The surface our binder covered lay mostly along two helices of the target, with a short loop beside them. It was a mixed surface: greasy side chains formed a shallow floor, and charged and polar ones stood around and between them. The target was chorismate mutase from Cyanophyceae, possibly one domain of it, an enzyme that works in the pathway to the aromatic amino acids. The binder was a nanobody, a single antibody domain that reaches its target mainly through three loops. Each chain is numbered straight through from its first residue, so these are not standard antibody numbers.

The target sequence was: MKDIKYFRQEIDILDETLVKILVKRFDICRQVGIYKKKVGMPVMQPERVKAVKEKCAKLGEKHGINPDFLRQLYELIIFETCQLEEQLFQDFNIREKSATNSSKNGERDSLLVESMRQNSC

The starting nanobody was: QVQLQESGGGSVQAGGSLRLSCVASGSTSSINFTDWYRQAPGKQRELVAGIINNGVPVYGDFVKGRFTISRDNAKNTVYLQMDSLKPEDTAVYYCAAEIIHRTNTLDIYWGHGTQVTVSS

Co-folded model of the target and the binder:
């Protein structure tokens, strides 16, 4: 029992690193969400989602991690990032509307916002 | 707390060129996107171009390769090079800076605008 504290401390350090990596990943995904809005891409990118999950599953298998566990882990991560991007789509539309009342392809404020809200990852 | 100063507007003949500048001050390291919008009389404001912090540009469809957005990080300045100008490009051009927060919120800061007038 005395030695369990050493292992718990090592795990705590790794958990902090893992959370910091997720924070960085989320920062990038928020920028991607705004980029998607500017170029007229939907938040949901089904083929990209599938590709990321399979890539990470194969990487895990190469390093001795269960690939099905990694598919499930990345399902959760991607779901969270899609929710973040959807909210930013709404926020971007509101702030752009309050300042300019215009859009690139003719303003469709209410319709565009509603459509993007329904199109989660 | 970002302030934007636009410059470089003016009058030119059709086919001419202008270079707009947007100088940012304040919390500039937090800026994720810097954009140019334009608004012609009687029309809605529309995106002309945008640039991500890493220099990836985005253009409105009407640009059709005539405009180029660029950034000078050392000067905190974003440029819009406008070539082959048409009378339809006559508008007030606005610089905007966008900050995306980890609280999943967005702030947009606007400049005062600079007039571009293209004569036939």
């Amino acid at each position: 029992m005395k030695d369990i504290k050493y292992f718990r401390q090592e795990i705590d350090i790794l958990d902090e690193t893992l959370v910091k990596i997720l924070v960085k990943r989320f920062d990038i995904c928020r920028q991607v969400g705004i980029y998607k809005k500017k170029v007229g891409m939907p938040v949901m990118q089904p083929e990209r989602v599938k590709a990321v999950k399979e890539k990470c599953a194969k990487l895990g298998e190469k390093h001795g991690i269960n690939p099905d566990f990694l598919r499930q882990l990345y399902e959760l991560i991607i779901f969270e990032t899609c929710q973040l991007e959807e909210q930013l789509f709404q926020d971007f539309n509101i702030r752009e509307k309050s300042a300019t009342n215009s859009s690139k392809n003719g303003e469709r404020d209410s319709l565009l916002v509603e459509s993007m809200r329904q199109n989660s990852c | 707390q970002v302030q934007l100063q636009e410059s470089g507007g003016g009058s030119v003949q059709a086919g001419g060129s202008l270079r707009l500048s947007c100088v940012a001050s304040g919390s500039t390291s937090s800026i994720n996107f810097t954009d140019w919008y334009r608004q012609a009389p009687g029309k809605q404001r529309e995106l002309v171009a945008g640039i991500i912090n890493n220099g990836v540009p985005v253009y409105g469809d009407f640009v059709k390769g005539r405009f180029t957005i660029s950034r000078d990080n050392a000067k905190n300045t974003v440029y819009l090079q406008m070539d082959s100008l048409k009378p339809e490009d006559t508008a007030v051009y606005y610089c905007a800076a966008e900050i995306i927060h980890r609280t999943n919120t967005l702030d947009i800061y606007w400049g005062h605008g600079t007039q571009v007038t293209v004569s036939s």

Everything said here about structure and about binding came out of a prediction model; none of it was measured at the bench.

In the starting model, the binder's third loop did much of the work. Its Ile100 lay among target residues Arg30, Gln31, Ile34 and Leu88, its Arg102 paired with Asp27, and its Asn104 reached Arg30 and Leu84. From the first loop, Phe33 covered Ile34, Tyr35 and Lys38, while Asp35 formed a salt bridge with Lys38. Each trial below changed one or two binder residues in the current lead.

The first trial was N32D, in the first loop. The old Asn32 was only just within reach of the target's Gln31. Predicted effect on affinity: beneficial, by a plain margin, so N32D became the current lead. Asp32 now hydrogen-bonded to Gln31, and the whole pose shifted a little. The new bond may have helped, though the shift makes it hard to credit that contact alone.

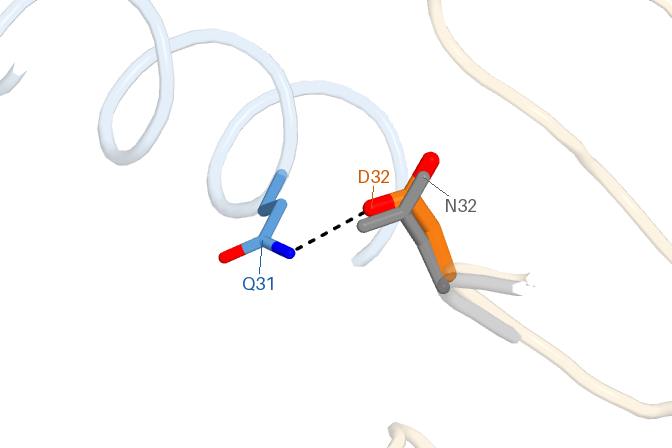
N32D in close-up, with the old side chain in gray, the new one in orange and the target's Gln31 in blue. Here and below, any dashes link polar atoms that lie close in one sampled model; a bond that most other predictions lack is treated as absent in the text.

The second trial was I100L, in the third loop. Ile100 sat against the target's Arg30, Gln31 and Ile34. The substitution was predicted to be unfavorable for binding, and the current lead stayed as it was. Leu100 still met Arg30 and Ile34 but no longer Gln31, and neighboring binder residues Phe33, Val58 and Asn104 each lost a contact too. Leucine is just as greasy and just as large, so the likely trouble was its different branching, which seems to have fitted this spot less well.

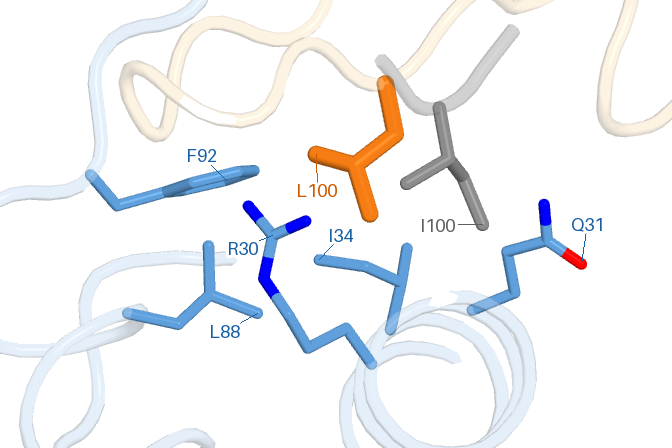
I100L in close-up, with the target's Arg30, Gln31, Ile34, Leu88 and Phe92.

The third trial was R102Y, also in the third loop. Arg102 lay against Val23 and Asp27 of the target, formed a salt bridge with Asp27, and hydrogen-bonded to Arg30 through its own backbone. Affinity following the substitution was predicted to be much lower, and the current lead was kept. Tyr102 only grazed Arg30, and the binder's Asn104 lost its hydrogen bonds to Arg30 and to the backbone of Leu84. A likely reason is charge: tyrosine is neutral and could not replace arginine's pairing with Asp27.

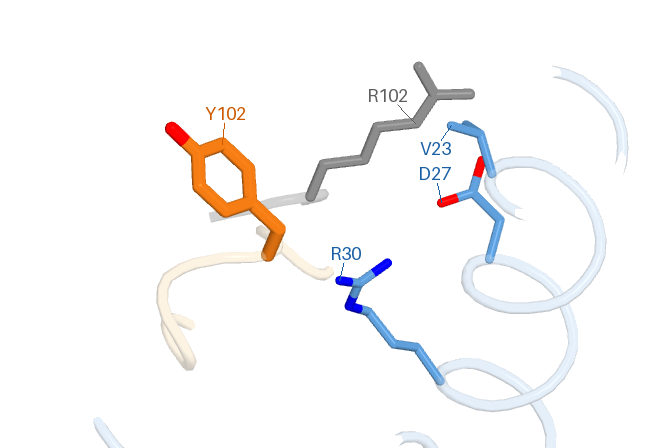
R102Y in close-up, with the target's Val23, Asp27 and Arg30.

The fourth trial was I108V, near the end of the third loop. Ile108 was held by hydrogen bonds between its backbone and the backbones of the target's Arg95 and Lys97. Here binding was predicted to be essentially unaffected, and the current lead stayed in place without the substitution. Val108 kept both backbone bonds. That fits the chemistry, since valine is only slightly smaller and just as greasy.

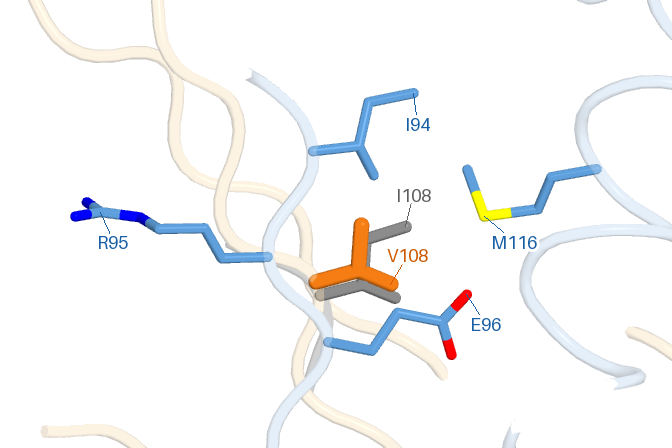
I108V in close-up, with the target's Ile94, Arg95, Glu96 and Met116.

The fifth trial was F33T, in the first loop. Phe33 spread over the target's Gln31, Ile34, Tyr35 and Lys38. The call, as predicted: much worse, and the current lead stood. Thr33 touched only Tyr35, and Asn104 again lost its bonds to Arg30 and Leu84. Threonine is smaller and more polar than phenylalanine, so it probably left much of that greasy patch uncovered.

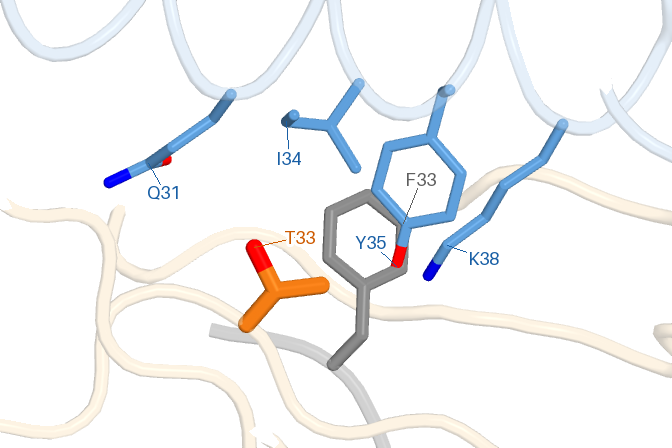
F33T in close-up, with the target's Gln31, Ile34, Tyr35 and Lys38.

The sixth trial paired N104K with I108Y, both in the third loop. Asn104 hydrogen-bonded to Arg30 and to the backbone of Leu84, and rested against Leu84 and Leu88. Ile108 held its two backbone bonds to Arg95 and Lys97. The predicted effect on affinity was strongly detrimental, and the current lead was unchanged. The model did not settle on a reliable placement for this variant, so there were no new contacts to read. Lysine would have brought a positive charge toward Arg30, which may have contributed, but the pair cannot be split.

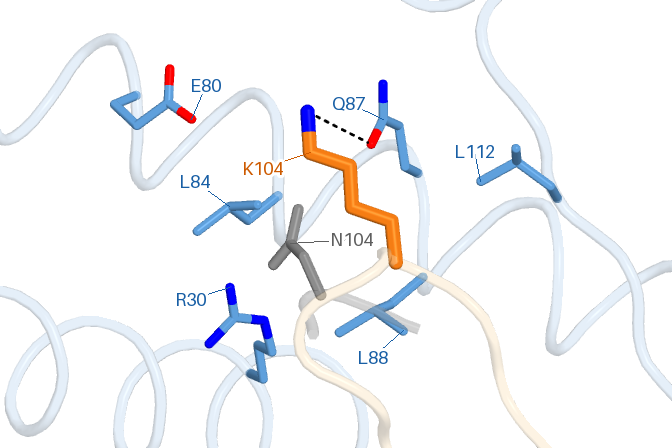
N104K in close-up, with the target's Arg30, Glu80, Leu84, Gln87, Leu88 and Leu112.

The seventh trial paired E98F with L106W, again in the third loop. Glu98 formed a salt bridge with the target's Lys38. Leu106 touched Ile34 and shared backbone hydrogen bonds with Asn93 and Arg95. Together the substitutions were predicted to be very unfavorable for binding, and the current lead held. Once more the model gave no dependable pose, so the contacts explain nothing here. Two bulky aromatic rings may simply have been too much to fit, but neither was tried alone.

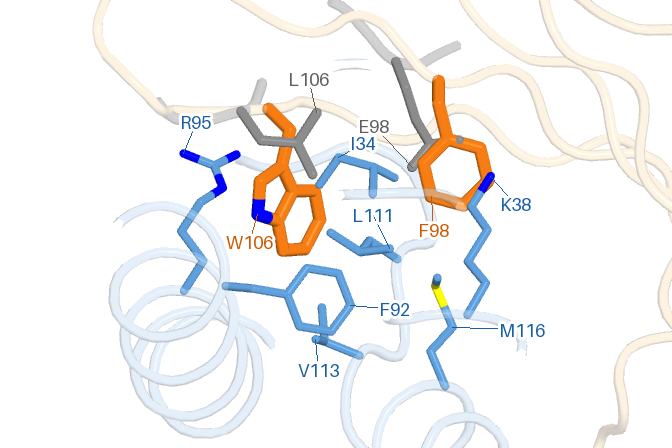
L106W and E98F in close-up, with the target's Ile34, Lys38, Phe92, Arg95, Leu111, Val113 and Met116.

The eighth trial was N104V, on its own. Asn104 had the same contacts as before: hydrogen bonds to Arg30 and the backbone of Leu84, and packing against Leu84 and Leu88. Affinity was predicted to come out much lower, and the current lead remained. Val104 lay against Gln87 and Leu88, with neither hydrogen bond left. Valine is close to asparagine in size, but its side chain cannot hydrogen-bond, and that is the likeliest cost.

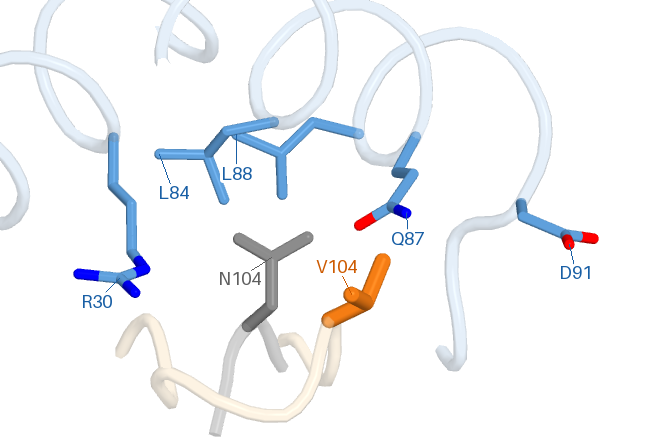
N104V in close-up, with the target's Arg30, Leu84, Gln87, Leu88 and Asp91.

The ninth trial paired V58Y, in the second loop, with E98L, in the third. Val58 rested on the target's Tyr35, Lys38 and Val39, and Glu98 made its salt bridge with Lys38. Binding was predicted to be enhanced, plainly so, and the pair became the current lead. Tyr58 met the same three residues, while Leu98 gave up the salt bridge and lay against Ile34 and Phe92 instead. The pose shifted as well, and Asn53 now hydrogen-bonded to Gln31. Leucine probably suits those two greasy neighbors, but the gain belongs to the pair.

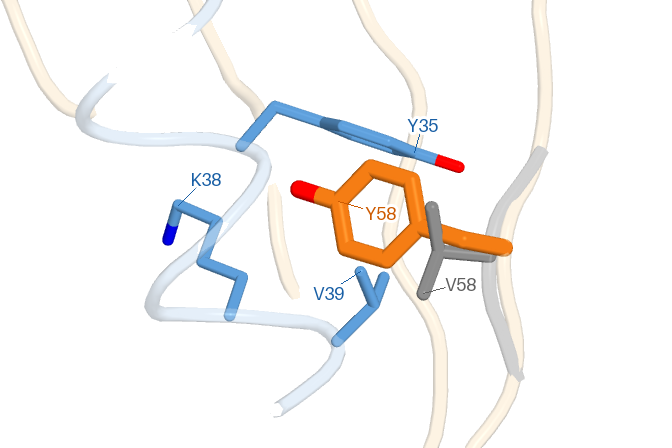
V58Y in close-up, with the target's Tyr35, Lys38 and Val39.

The tenth trial paired F33N with Y58I. Phe33 covered Gln31, Ile34, Tyr35 and Lys38, and Tyr58 covered Tyr35, Lys38 and Val39. The call, again a prediction: worse, and the current lead stayed. Asn33 just brushed Ile34 and Lys38, and Ile58 no longer reached Val39. Asparagine is smaller and more polar than phenylalanine, which probably hurt, though the isoleucine may share the blame.

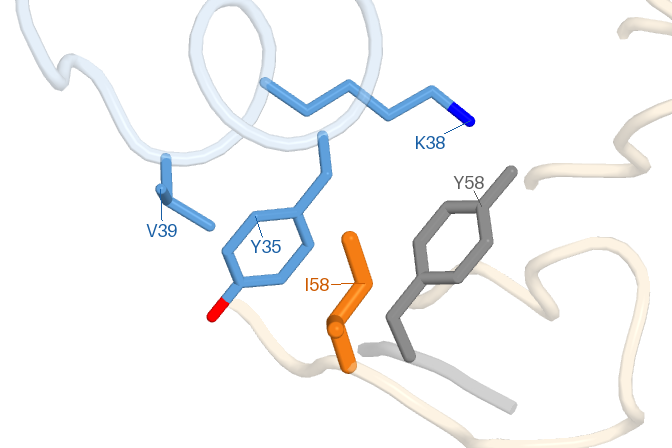
Y58I in close-up, with the target's Tyr35, Lys38 and Val39.

The eleventh trial paired H101Y with L106F, both in the third loop. His101 sat at the edge of contact with Arg30. Leu106 lay among Ile34, Leu88, Asp91, Phe92 and Arg95, with a backbone hydrogen bond to Arg95. The predicted effect on affinity was beneficial, and both substitutions were carried into the current lead. Phe106 kept the same five neighbors, though the backbone bond was no longer seen, and Tyr101 still only skimmed Arg30. The larger aromatic side chain may have filled its greasy pocket better, but the contacts don't settle which change helped.

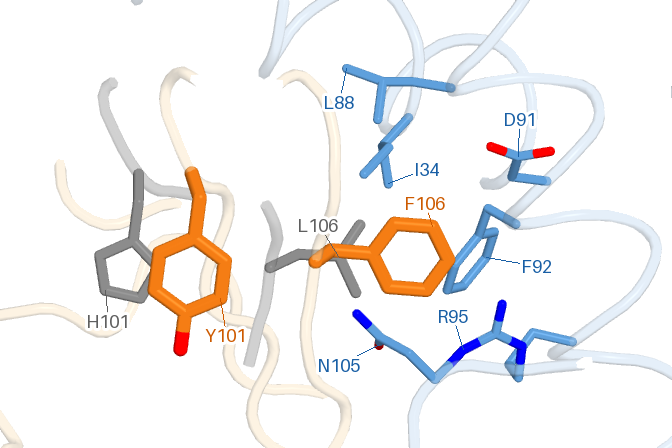
L106F and H101Y in close-up, with the target's Ile34, Leu88, Asp91, Phe92, Arg95 and Asn105.

The twelfth trial paired I52T, in the second loop, with N104I. Ile52 rested on Tyr35. Asn104 now hydrogen-bonded to Arg30, Gln87 and the backbone of Leu84, besides touching Leu84 and Leu88. The pair was predicted to be very unfavorable for binding, and the current lead was kept. Thr52 had no lasting contact with the target. Ile104 kept greasy contacts and a backbone bond to Gln87, but its side chain could not hydrogen-bond, which matches the valine result and is the likelier part of the loss.

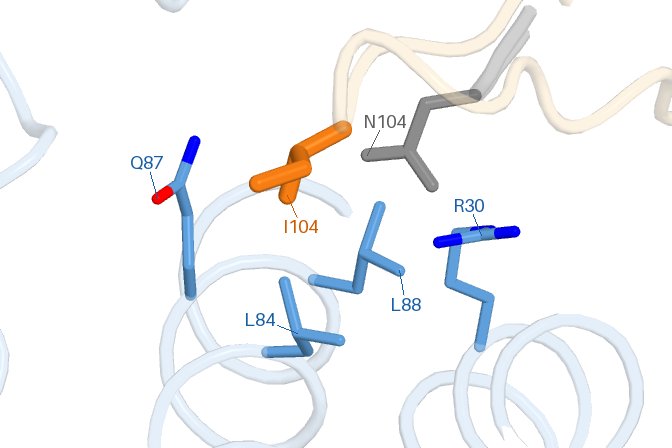
N104I in close-up, with the target's Arg30, Leu84, Gln87 and Leu88.

The thirteenth trial paired F33Q with T105V. Phe33 covered its usual four residues, and Thr105 merely skirted Leu88. Affinity was predicted to be much lower, and the current lead did not change. The model found no trustworthy pose, so any reason is tentative; glutamine's polarity is a poor match for the greasy part of that patch.

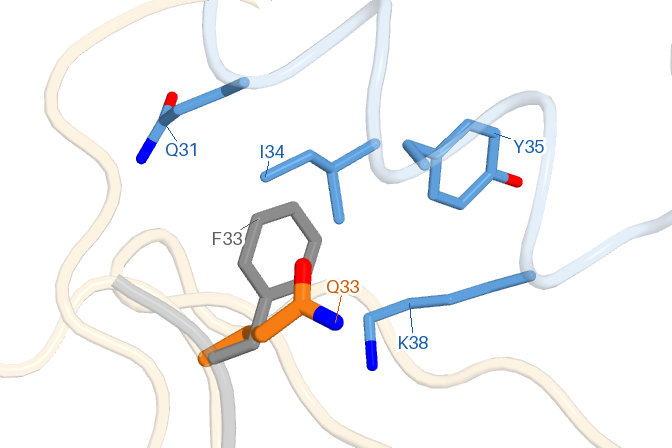
F33Q in close-up, with the target's Gln31, Ile34, Tyr35 and Lys38.

The fourteenth trial paired F106L with I108E. Phe106 touched Ile34, Leu88, Asp91, Phe92 and Arg95, and Ile108 lay against Phe92 and Arg95. Binding was predicted to be diminished by the pair, and the current lead stayed. Leu106 lost Ile34 and Arg95, Glu108 came only to the fringe of Glu96, and the pose shifted. Placing a negative charge near Glu96 was probably unhelpful, though the smaller residue at 106 may also have counted.

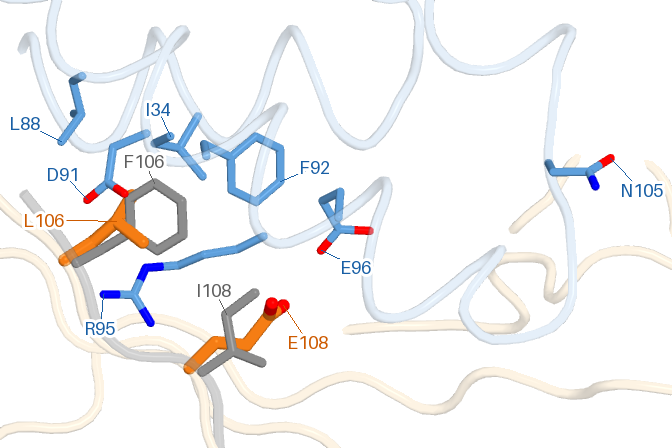
F106L and I108E in close-up, with the target's Ile34, Leu88, Asp91, Phe92, Arg95, Glu96 and Asn105.

The fifteenth trial paired Y58L with L98I. Tyr58 covered Tyr35, Lys38 and Val39, and Leu98 lay against Ile34 and Phe92. The predicted call: no real difference, so the current lead remained without them. Leu58 let go of Val39 and Ile98 let go of Ile34. Both replacements were still greasy, which may be why the small losses hardly showed.

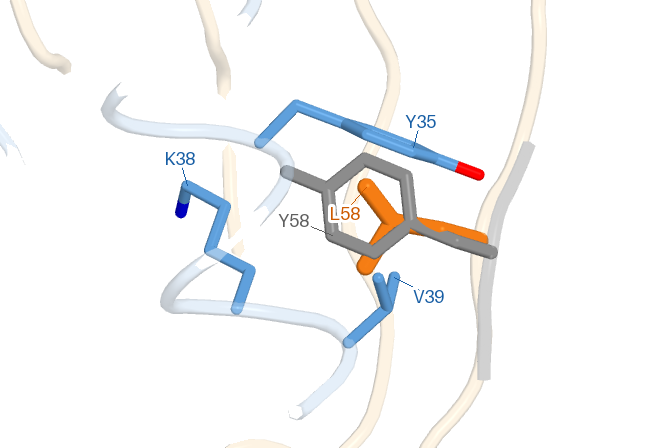
Y58L in close-up, with the target's Tyr35, Lys38 and Val39.

The sixteenth trial paired D32N, which restored the starting residue, with F33L. Asp32 hydrogen-bonded to Gln31, and Phe33 covered its four residues. The predicted effect on affinity was strongly detrimental, and the current lead held. Asn32 reached Gln31 only through its backbone, and Leu33 hardly met Ile34 and Lys38. Leucine is greasy but smaller than phenylalanine, so lost coverage is a fair guess, with the change at 32 perhaps adding to it.

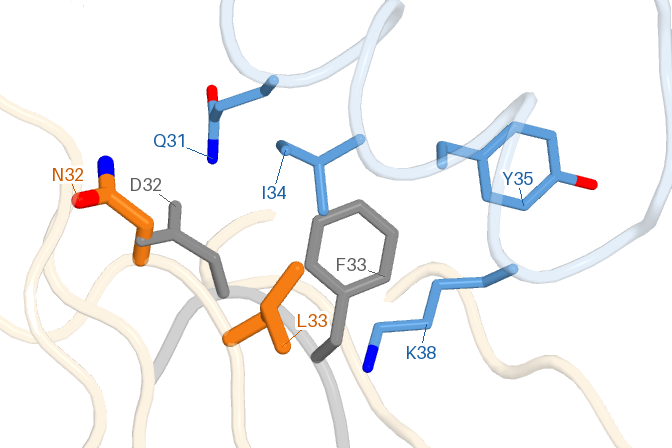
F33L and D32N in close-up, with the target's Gln31, Ile34, Tyr35 and Lys38.

The seventeenth trial paired N53G, in the second loop, with Y101S. Asn53 hydrogen-bonded to Gln31, and Tyr101 sat at the edge of Arg30. The pair was predicted to be unfavorable for binding, and the current lead was unchanged. Gly53 kept no stable contact, and Ser101 stayed at the same edge. Glycine has no side chain to replace the lost hydrogen bond, which is a likely part of the cost, but Tyr101 was removed too.

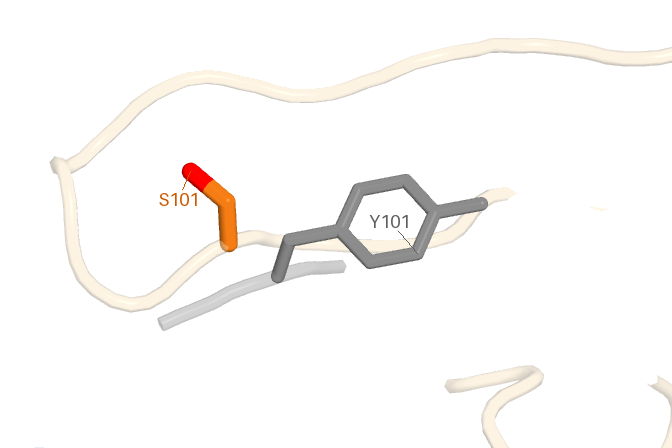
Y101S in close-up, with no target residue close enough to be drawn.

That left the lead from the eleventh trial as the best design overall. It carried N32D, V58Y, E98L, H101Y and L106F, and was predicted to bind far better than the starting nanobody, in a pose the model was confident about.

The final nanobody was: QVQLQESGGGSVQAGGSLRLSCVASGSTSSIDFTDWYRQAPGKQRELVAGIINNGVPYYGDFVKGRFTISRDNAKNTVYLQMDSLKPEDTAVYYCAALIIYRTNTFDIYWGHGTQVTVSS

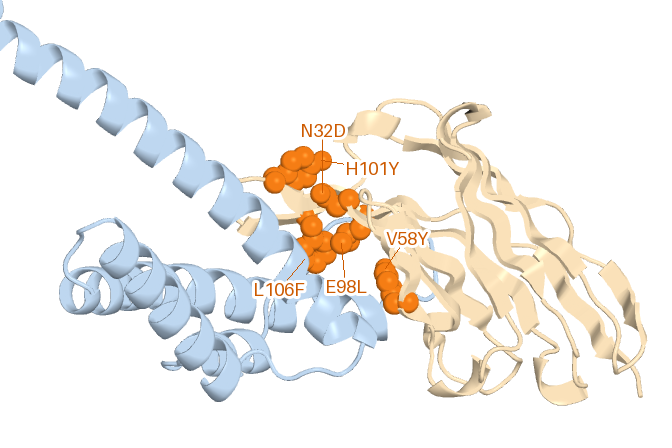
The whole final complex, with the target in pale blue, the binder in pale orange and the side chains that differ from the start as orange spheres.

So what did this target want from a binder, as far as the predictions go? They favored a large aromatic side chain at 33, over Ile34, Tyr35 and Lys38: threonine alone did badly, and asparagine, glutamine and leucine each did badly in pairs. They favored arginine at 102, facing Asp27, over the one alternative tried, tyrosine. At 104 they favored asparagine, whose side chain could hydrogen-bond to Arg30 and Leu84; valine failed alone, and lysine and isoleucine failed in pairs.

Around those anchors, the predictions favored greasy contacts of the right shape. Isoleucine beat leucine at 100. At 108, isoleucine and valine were equivalent, while tyrosine and glutamate appeared only in losing pairs. Tyrosine at 58 with leucine at 98 improved on valine with glutamate, and leucine with isoleucine did about as well. Phenylalanine at 106 came in with a winning pair, so its own share is unknown, as is that of Tyr101. Aspartate at 32 helped by itself, and Asn53 looked worth keeping for its bond to Gln31.

What the predictions advise against is shrinking or polarizing position 33, giving up the charge at 102, or trading Asn104 for a purely greasy residue. They also give reason for caution about bulky aromatics at 98 and 106 together, and about a negative charge at 108, close to Glu96.